# Fitting a nanobody to phosphopantetheine adenylyltransferase

This site on bacterial phosphopantetheine adenylyltransferase mixes charged and nonpolar side chains across helices, strands and loops. A binder has to cover the greasy parts while compensating any charges it takes away from water. Here the binder is a nanobody, and each mutant is made from the best design so far and compared with it. Every structure and outcome is computed, and none is measured.

Target: MRRAVCPGSYDPVTNGHLDIIERASKLFDEVVVAVLINKSKKSLFSVEERLEMLREVTEPWPNVRIDAWHGLLVDYCRTNGIGAIVKGLRAVSDFDYELQMAQMNQQLSGVETMFMSTNPQYSFLASSLVKEVATYGGDVSDLVPAKIEQRLRERLAERA

Starting nanobody: QVQLVESGGGLVQAGGSLRLSCAASESISSFYDVGWFRQAPGPEREFVATIRMRVDIKYYRNSVKGRFTISRDNAKNTVYLQMNNMKPEDTAVYYCAAIKDIGGFRPSEYAYWGQGTQVTVSS

Co-folded model of the target and the binder:
Amino acid sequence: MRRAVCPGSYDPVTNGHLDIIERASKLFDEVVVAVLINKSKKSLFSVEERLEMLREVTEPWPNVRIDAWHGLLVDYCRTNGIGAIVKGLRAVSDFDYELQMAQMNQQLSGVETMFMSTNPQYSFLASSLVKEVATYGGDVSDLVPAKIEQRLRERLAERA
Amino acid sequence: QVQLVESGGGLVQAGGSLRLSCAASESISSFYDVGWFRQAPGPEREFVATIRMRVDIKYYRNSVKGRFTISRDNAKNTVYLQMNNMKPEDTAVYYCAAIKDIGGFRPSEYAYWGQGTQVTVSS
């Protein structure tokens, strides 16, 4: 069985993330979407909330699994039989850094990194941009699924 | 070889409470997920609640949030479902289920199942 991981903060999940997850789901027997827990980083949504949102938006893809992890990604891959890390390369990505990480991870555990070019319409898209736009009342309806947009608006209203 | 045994089912009046127990034949910490599914008359078992054991994150079906609480006792190898403010639509056979790999919310993802325990909520 070929299992891949799509790691990230997913705070929140965006249409750019879902593009990569869907395309990975067509290339691998299973895809794990892993929320990486960073206890030193302040998030808009709790880990539980991010996992619930991911479950809802990935429901159409029966070979997609949702998980959370605190620790080295390569240890997660080794423990869970994951042979590939799938990453989207956006226009704003630092490819040299990503290549160094991919080489290090391969040396540490033998896990490969597969880079996917992002859909051009999402080349600028990150969760931080979505949060910033929504905070100032901008329209994010084309950047995140409707259910995620609703949760985002509710959370930002609570903090206003 | 893995055995899960449910207990605590029965008849309860609407608004009442029941506590289900799921005793495992091995350490519940060895599972990736342990949780509860239910089946009313109809086509499929539905997700109720699970614990992702390694990170102790709990998931609930929306219709039971705030009314049901999943918990565990590692020393007794037991997972519990506390069901409060029960409604007639909660009537079902409740199953404990577990998996030693990354699971989700679909019954087809779970490898180990108990025999089920009947819960009936009378009006």
């Amino acid at each position: 069985m070929r299992r891949a991981v799509c790691p990230g903060s997913y705070d929140p999940v965006t249409n750019g993330h879902l593009d990569i997850i869907e395309r990975a789901s067509k290339l691998f027997d299973e895809v794990v979407v892993a929320v990486l827990i960073n206890k030193s980083k302040k998030s808009l949504f709790s880990v539980e909330e991010r996992l619930e949102m991911l479950r809802e938006v990935t429901e159409p893809w029966p070979n997609v699994r949702i998980d959370a992890w605190h620790g080295l990604l390569v240890d997660y891959c080794r423990t869970n039989g994951i042979g590939a890390i799938v990453k989207g390369l956006r226009a704003v990505s630092d490819f040299d850094y990503e290549l160094q990480m991919a080489q290090m991870n391969q040396q540490l555990s033998g896990v490969e990194t597969m880079f996917m070019s992002t859909n051009p319409q999402y080349s600028f898209l990150a969760s931080s941009l979505v949060k910033e736009v929504a905070t100032y009342g901008g329209d994010v309806s084309d950047l995140v699924p409707a259910k995620i947009e609703q949760r985002l608006r509710e959370r930002l209203a609570e903090r206003a | 070889q893995v055995q899960l045994v449910e207990s605590g089912g029965g008849l309860v009046q609407a608004g009442g409470s029941l506590r289900l127990s799921c005793a495992a034949s091995e350490s519940i910490s060895s599972f990736y997920d342990v949780g509860w599914f239910r089946q009313a008359p109809g086509p499929e078992r539905e997700f109720v609640a699970t614990i992702r054991m390694r990170v102790d994150i709990k998931y609930y079906r929306n219709s039971v949030k705030g009314r049901f609480t999943i918990s565990r006792d590692n020393a007794k190898n037991t997972v519990y479902l506390q069901m409060n403010n029960m409604k007639p639509e909660d009537t079902a056979v409740y199953y404990c289920a577990a998996i030693k790999d990354i699971g989700g919310f679909r019954p087809s993802e779970y490898a180990y199942w108990g025999q089920g325990t009947q819960v009936t909520v009378s009006s």

Residues are numbered sequentially along each chain, not by an antibody scheme. All mutations are in the nanobody.

## 1. Arg52Val and Ile57Leu

In CDR2, Arg52 forms a salt bridge with target Asp67 and a hydrogen bond to the backbone of target Ile66. Ile57 rests against target Val47, Glu48 and Leu51.

Predicted binding is far weaker, and the starting design stays. The model cannot place the mutant reliably. Lost polar bonds or the altered branching at 57 could be responsible, but this pair cannot separate them.

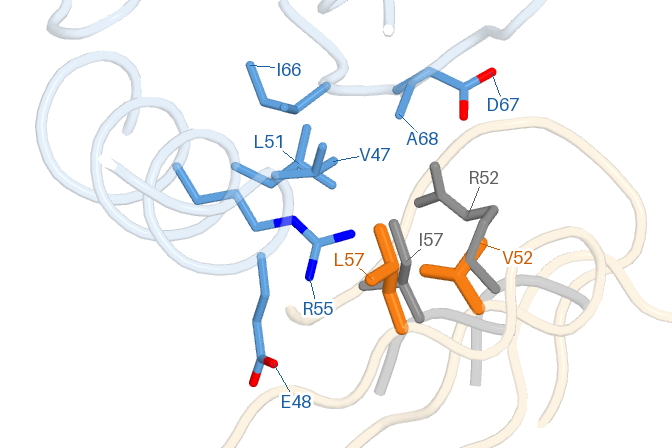
Arg52Val and Ile57Leu, with old side chains gray and new ones orange, near target residues in blue, including Leu51, Ile66 and Asp67. Here and below, any dashes link polar atoms that lie close in one sampled model; the text goes by what most predictions agree on, which may be fewer bonds.

## 2. Tyr32His

Tyr32, in CDR1, lies against target Asp67 and hydrogen-bonds to it. Histidine offers a smaller polar ring.

The mutant comes out behind in the prediction and is dropped. His32 keeps the hydrogen bond but loses the packing, which suggests that the smaller ring fits less snugly in this setting.

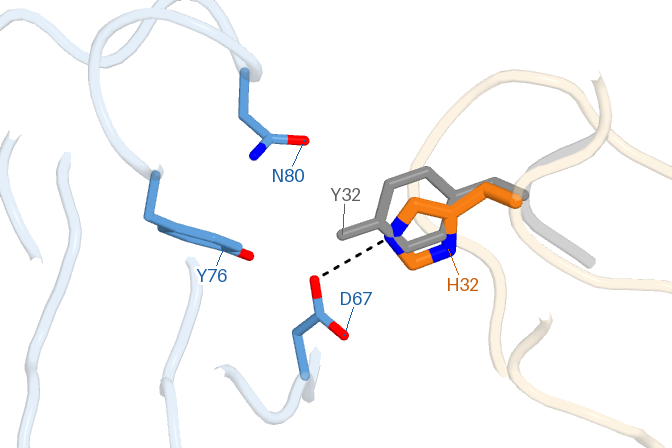
Tyr32His beside target Asp67, Tyr76 and Asn80.

## 3. Arg54Phe

Arg54 of CDR2 leans on target Trp69. Phenylalanine replaces its flexible, charged chain with a rigid aromatic ring.

By the model, this mutant is far less likely to bind, so Arg54 stays. No dependable bound structure emerges. Pairing two aromatics sounds attractive, but the ring may be the wrong shape for the space.

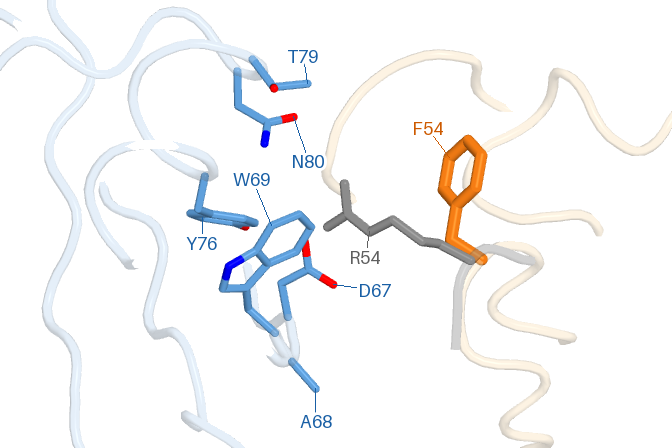
Arg54Phe near target Asp67, Trp69 and Tyr76.

## 4. Tyr32Ser

Serine keeps a hydroxyl at position 32 but removes the ring that carries it out to target Asp67.

The result is a large predicted loss, and the mutation is discarded. The nanobody's placement becomes uncertain. Serine is probably too short to reproduce the tyrosine's contact with the aspartate.

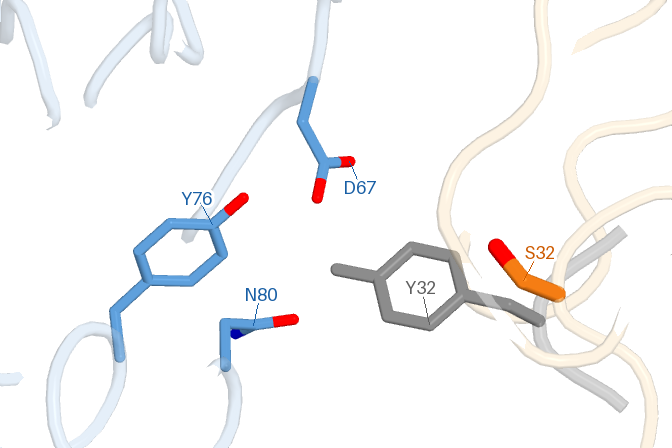
Tyr32Ser with target Asp67, Tyr76 and Asn80.

## 5. Ile102Tyr

Ile102, in CDR3, nestles among target Val32, Arg65, Asp67 and Asn80. Tyrosine is longer, flatter and polar at its tip.

This mutant falls far behind in the prediction, leaving Ile102 in place. There is no trustworthy complex to inspect, but a spot that suits a compact, branched side chain may not accommodate the ring.

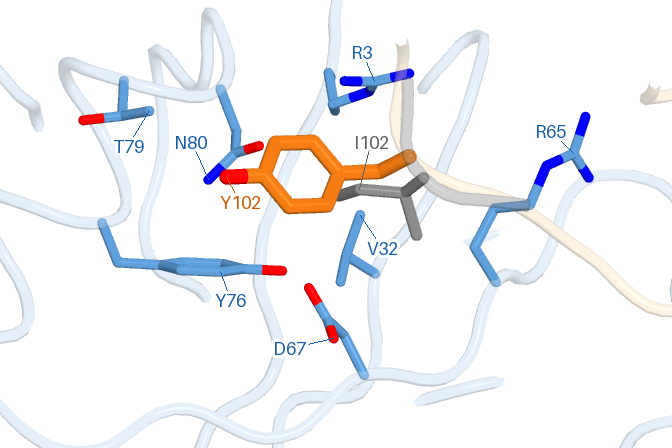
Ile102Tyr, laid onto the earlier design's pose, among target Val32, Arg65, Asp67 and Asn80.

## 6. Tyr32Asp and Arg54Ser

An acid replaces the tyrosine bonded to target Asp67, and a small polar residue replaces the arginine against target Trp69.

Predicted binding is much weaker, and neither mutation is kept. The model settles on no clear arrangement. Repulsion between the new aspartate and target Asp67 is plausible, although the serine's share is unknown.

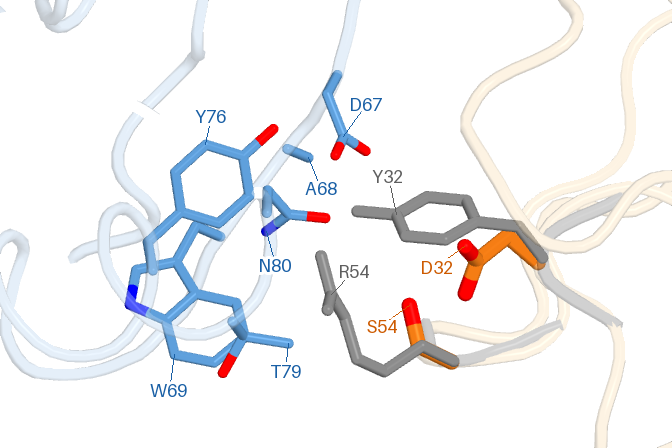
Tyr32Asp and Arg54Ser, overlaid on the earlier design's pose, near target Asp67 and Trp69.

## 7. Tyr59Met

Tyr59, in CDR2, contacts Leu51 on a target helix. Methionine is slimmer, flexible and largely nonpolar.

A large predicted gain makes this the best design so far. Met59 touches both Leu51 and Glu52 of the target, and nanobody Asn62 gains a hydrogen bond to target Glu56. The flexible chain may let the nanobody settle better against the helix. That apparently outweighs the approach of like charges: nanobody Lys65 toward target Arg151, and nanobody Asp101 toward target Glu30.

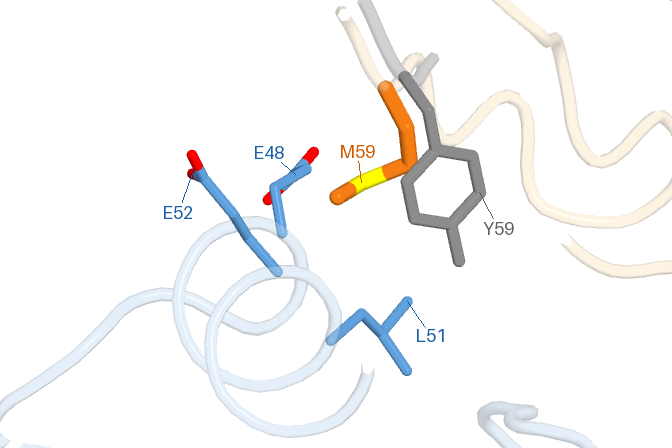
Tyr59Met against target Glu48, Leu51 and Glu52.

## 8. Arg52Val

With Met59 carried forward, valine is now tried alone in place of the arginine that bonds to target Ile66 and Asp67.

Predicted binding is about the same, so Arg52 is retained. Val52 only grazes target Asp67, and nanobody Asn62 loses its hydrogen bond. However, nanobody Gly103 forms a backbone-to-backbone hydrogen bond with target Ile66, nanobody Phe105 packs against that same residue, and the backbone of nanobody Tyr60 bonds to target Glu52. These gains seem to offset the losses. Suspicion for mutant 1 shifts toward Ile57Leu, though that mutant also lacked Met59.

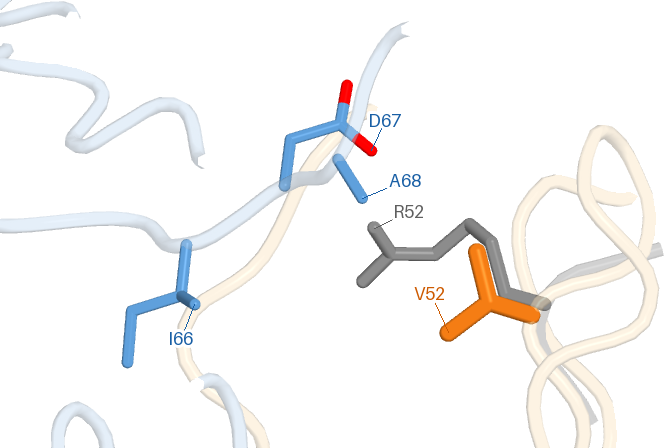
Arg52Val beside target Ile66, Asp67 and Ala68.

## 9. Gly103Lys

Gly103, in CDR3, just brushes target Arg65 and Ile66. Lysine adds a long, positive side chain where there was none.

The model rates the mutant much less likely to bind, and glycine stays. With no reliable structure, the cause is a guess: lysine may crowd the target strand, repel target Arg65 or disturb a turn that needs glycine.

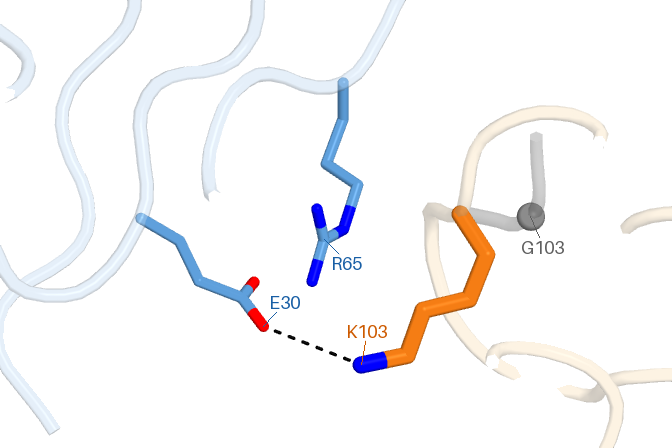
Gly103Lys near target Glu30 and Arg65.

## 10. Arg54Gly and Asp101Gln

Glycine removes the side chain resting on target Trp69. Glutamine neutralizes Asp101 of CDR3, which forms a salt bridge with target Arg3 and sits near target Glu30.

Together they bring a large predicted loss and are set aside. Gly54 has no lasting contact with the target, and Gln101 hardly reaches target Arg3. Either lost interaction could matter on this evidence.

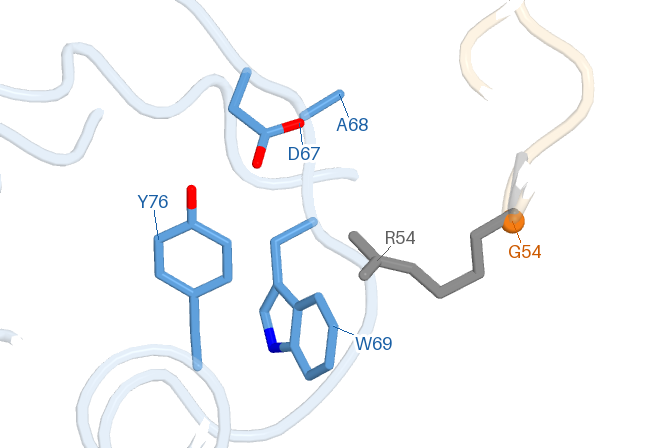
Arg54Gly near target Asp67, Trp69 and Tyr76.

## 11. Arg54Gly

The side chain against target Trp69 is removed again, this time with Asp101 intact.

The prediction is essentially unchanged, and the best design so far keeps Arg54. Gly54 again makes no stable contact, so the packing against the tryptophan appears dispensable. Phenylalanine's cost here probably came from what it added, and Asp101Gln becomes the likely culprit in mutant 10.

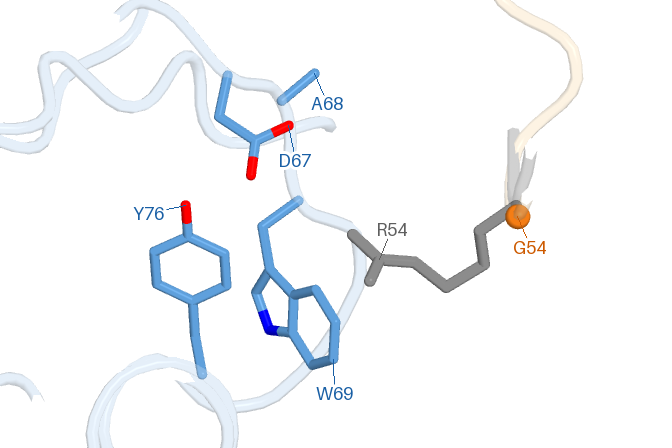
Arg54Gly with target Ala68, Trp69 and Tyr76.

## 12. Arg52Ser and Ile102Ser

Serines replace Arg52, bonded to target Ile66 and Asp67, and Ile102, now packed against target Val32, Arg65 and Asn80.

The pair comes out far behind in the prediction and is rejected. No convincing complex is found. Since valine could stand in for Arg52, lost nonpolar bulk at 102 is a reasonable explanation, but neither serine is tested alone.

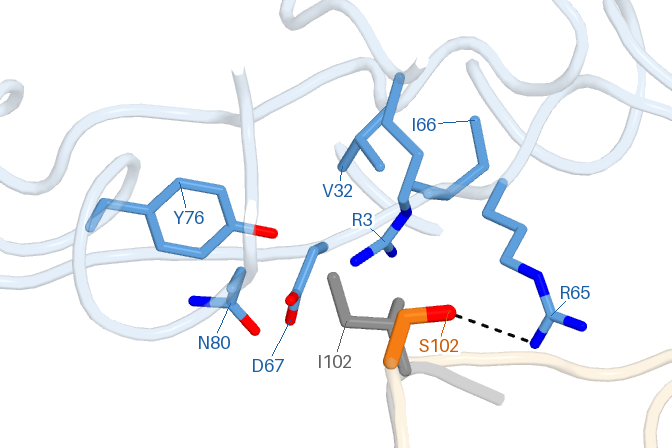
Ile102Ser among target Val32, Arg65 and Asn80.

## 13. Asp101Gln

The aspartate paired with target Arg3 becomes a neutral, slightly longer amide, with Arg54 left as it is.

Predicted binding is far weaker, so Asp101 remains. Gln101 holds no consistent contact with the target. This mutation is enough to account for mutant 10, and it suggests that the salt bridge is worth more than relief from the nearby target Glu30.

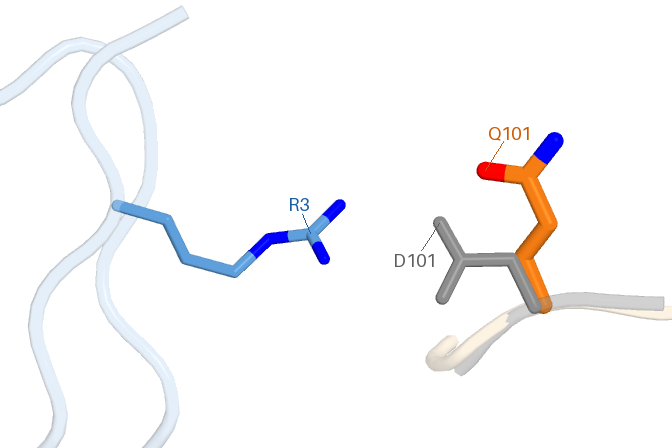
Asp101Gln beside target Arg3.

## 14. Arg52Ile

Isoleucine, one carbon larger than valine, replaces the arginine that bonds to target Asp67 and the backbone of target Ile66.

This mutant is more likely to bind, by the model, and becomes the best design so far. Ile52 lightly touches target Leu51 and Asp67. As with valine, nanobody Gly103 and Phe105 engage target Ile66, while nanobody Asn62 loses its hydrogen bond. Nanobody Lys65 also gains a salt bridge to target Glu49, and the like-charge approaches from mutant 7 disappear. The benefit seems to come mostly from a reseating of the surrounding interface.

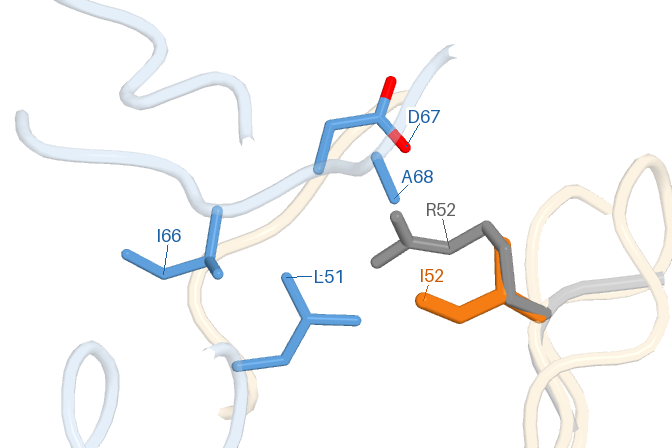
Arg52Ile near target Leu51, Ile66 and Asp67.

## 15. Tyr32His and Lys58Thr

On the design carrying Ile52 and Met59, histidine replaces the tyrosine that packs and hydrogen-bonds with target Asp67. Threonine replaces Lys58 of CDR2, which skims target Glu48 and Glu52.

Predicted binding is stronger, and both mutations are carried forward. His32 keeps both kinds of contact with target Asp67, while Thr58 only grazes target Glu48. Nanobody Val55 gains packing against target Ile37 and Ala68. A salt bridge that nanobody Arg54 had formed with target Asp67 is lost, and nanobody Asp101 again nears target Glu30.

Histidine alone was a predicted loss earlier, so the gain could reflect threonine, the changed surroundings or the combination.

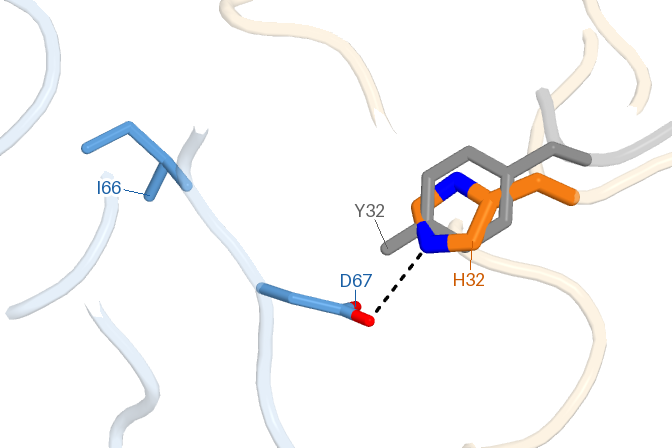
Tyr32His beside target Ile66 and Asp67.

## 16. Glu109Arg

Glu109, in CDR3, lies along target Arg65 and forms a salt bridge with it. Arginine reverses the charge.

The mutant comes out level in the prediction and is not adopted. Arg109 still packs against target Arg65 and pairs with target Glu30, but sits close to the positive charges of target Arg3 and Arg65. Elsewhere, nanobody Ile52 and Asn62 gain contacts while His32, Met59 and Tyr60 lose some. The trades appear to cancel.

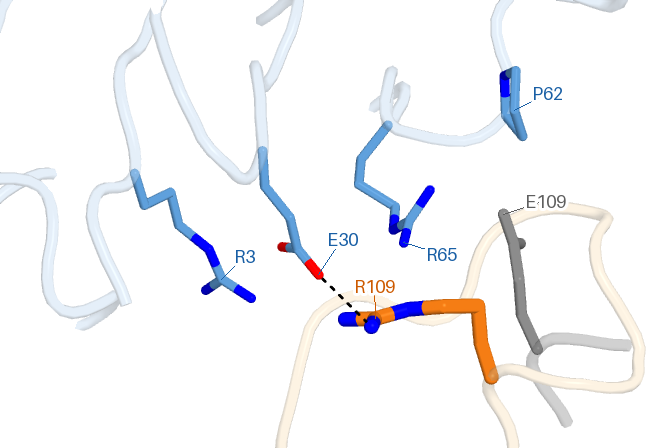
Glu109Arg among target Arg3, Glu30 and Arg65.

## 17. Val34Ile

Val34, in CDR1, has no persistent contact with the target. Isoleucine enlarges it by one carbon.

There is no clear predicted gain or loss, and valine stays. Ile34 does not engage the target either, so the extra bulk is presumably absorbed within the nanobody.

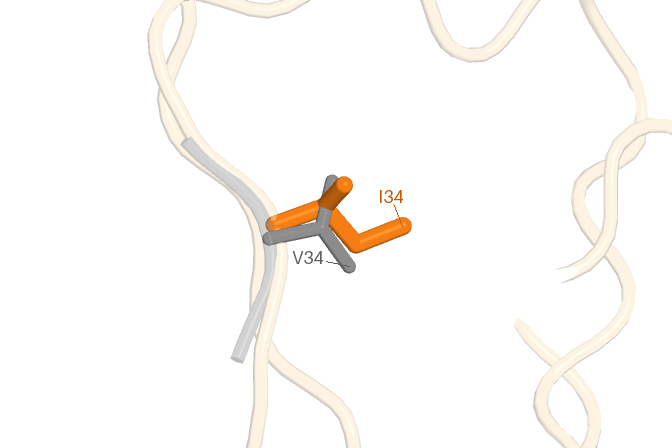
Val34Ile, with no target residue close enough to be drawn.

## 18. Ile57Val

Ile57 now rests on target Val47 and Glu48. Valine shortens it while preserving the branch next to the backbone.

Predicted binding holds about steady, and Ile57 is kept. Val57 retains target Val47 but lets go of Glu48, suggesting that the latter contact contributes little.

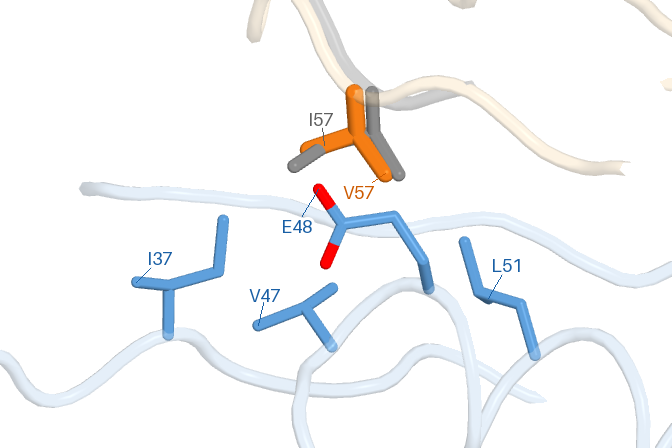
Ile57Val near target Ile37, Val47, Glu48 and Leu51.

## What this target wants from a binder

The overall best is mutant 15, carrying Tyr32His, Arg52Ile, Lys58Thr and Tyr59Met. Its predicted binding is far stronger than that of the starting nanobody, and its interface is modelled with confidence.

Final nanobody: QVQLVESGGGLVQAGGSLRLSCAASESISSFHDVGWFRQAPGPEREFVATIIMRVDITMYRNSVKGRFTISRDNAKNTVYLQMNNMKPEDTAVYYCAAIKDIGGFRPSEYAYWGQGTQVTVSS

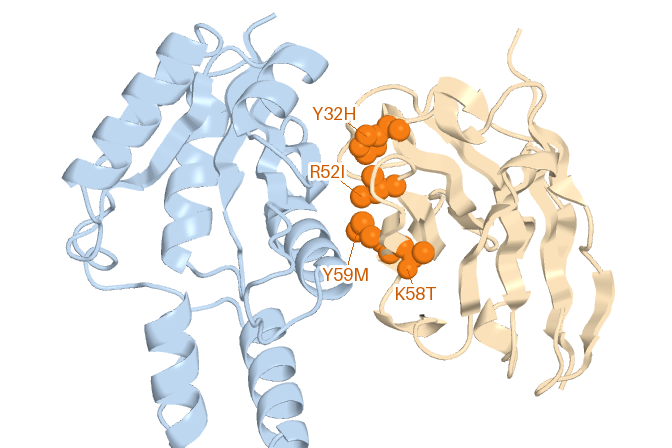
The whole final complex, with the target pale blue, the nanobody pale orange and the side chains that differ from the start as orange spheres.

Along the target's strands, the predictions favor a CDR3 with an acid at 101 for target Arg3, a branched nonpolar residue at 102 against target Val32, and glycine at 103, whose backbone bonds to target Ile66. Nanobody Phe105 adds packing and Arg106 bonds to the target's backbone, though neither was varied.

Against the target's helix, they favor flexible methionine at 59 and accept isoleucine or valine at 57. Isoleucine at 52 is preferred even to a salt-bridging arginine. Position 32 does best with a ring that can hydrogen-bond to target Asp67: tyrosine, or histidine in the final setting with Thr58. There is some latitude at 34 and 109, and 54 tolerates glycine.

The predictions argue against serine at 32, phenylalanine at 54, a neutral glutamine at 101, a bulky tyrosine at 102 and lysine at 103.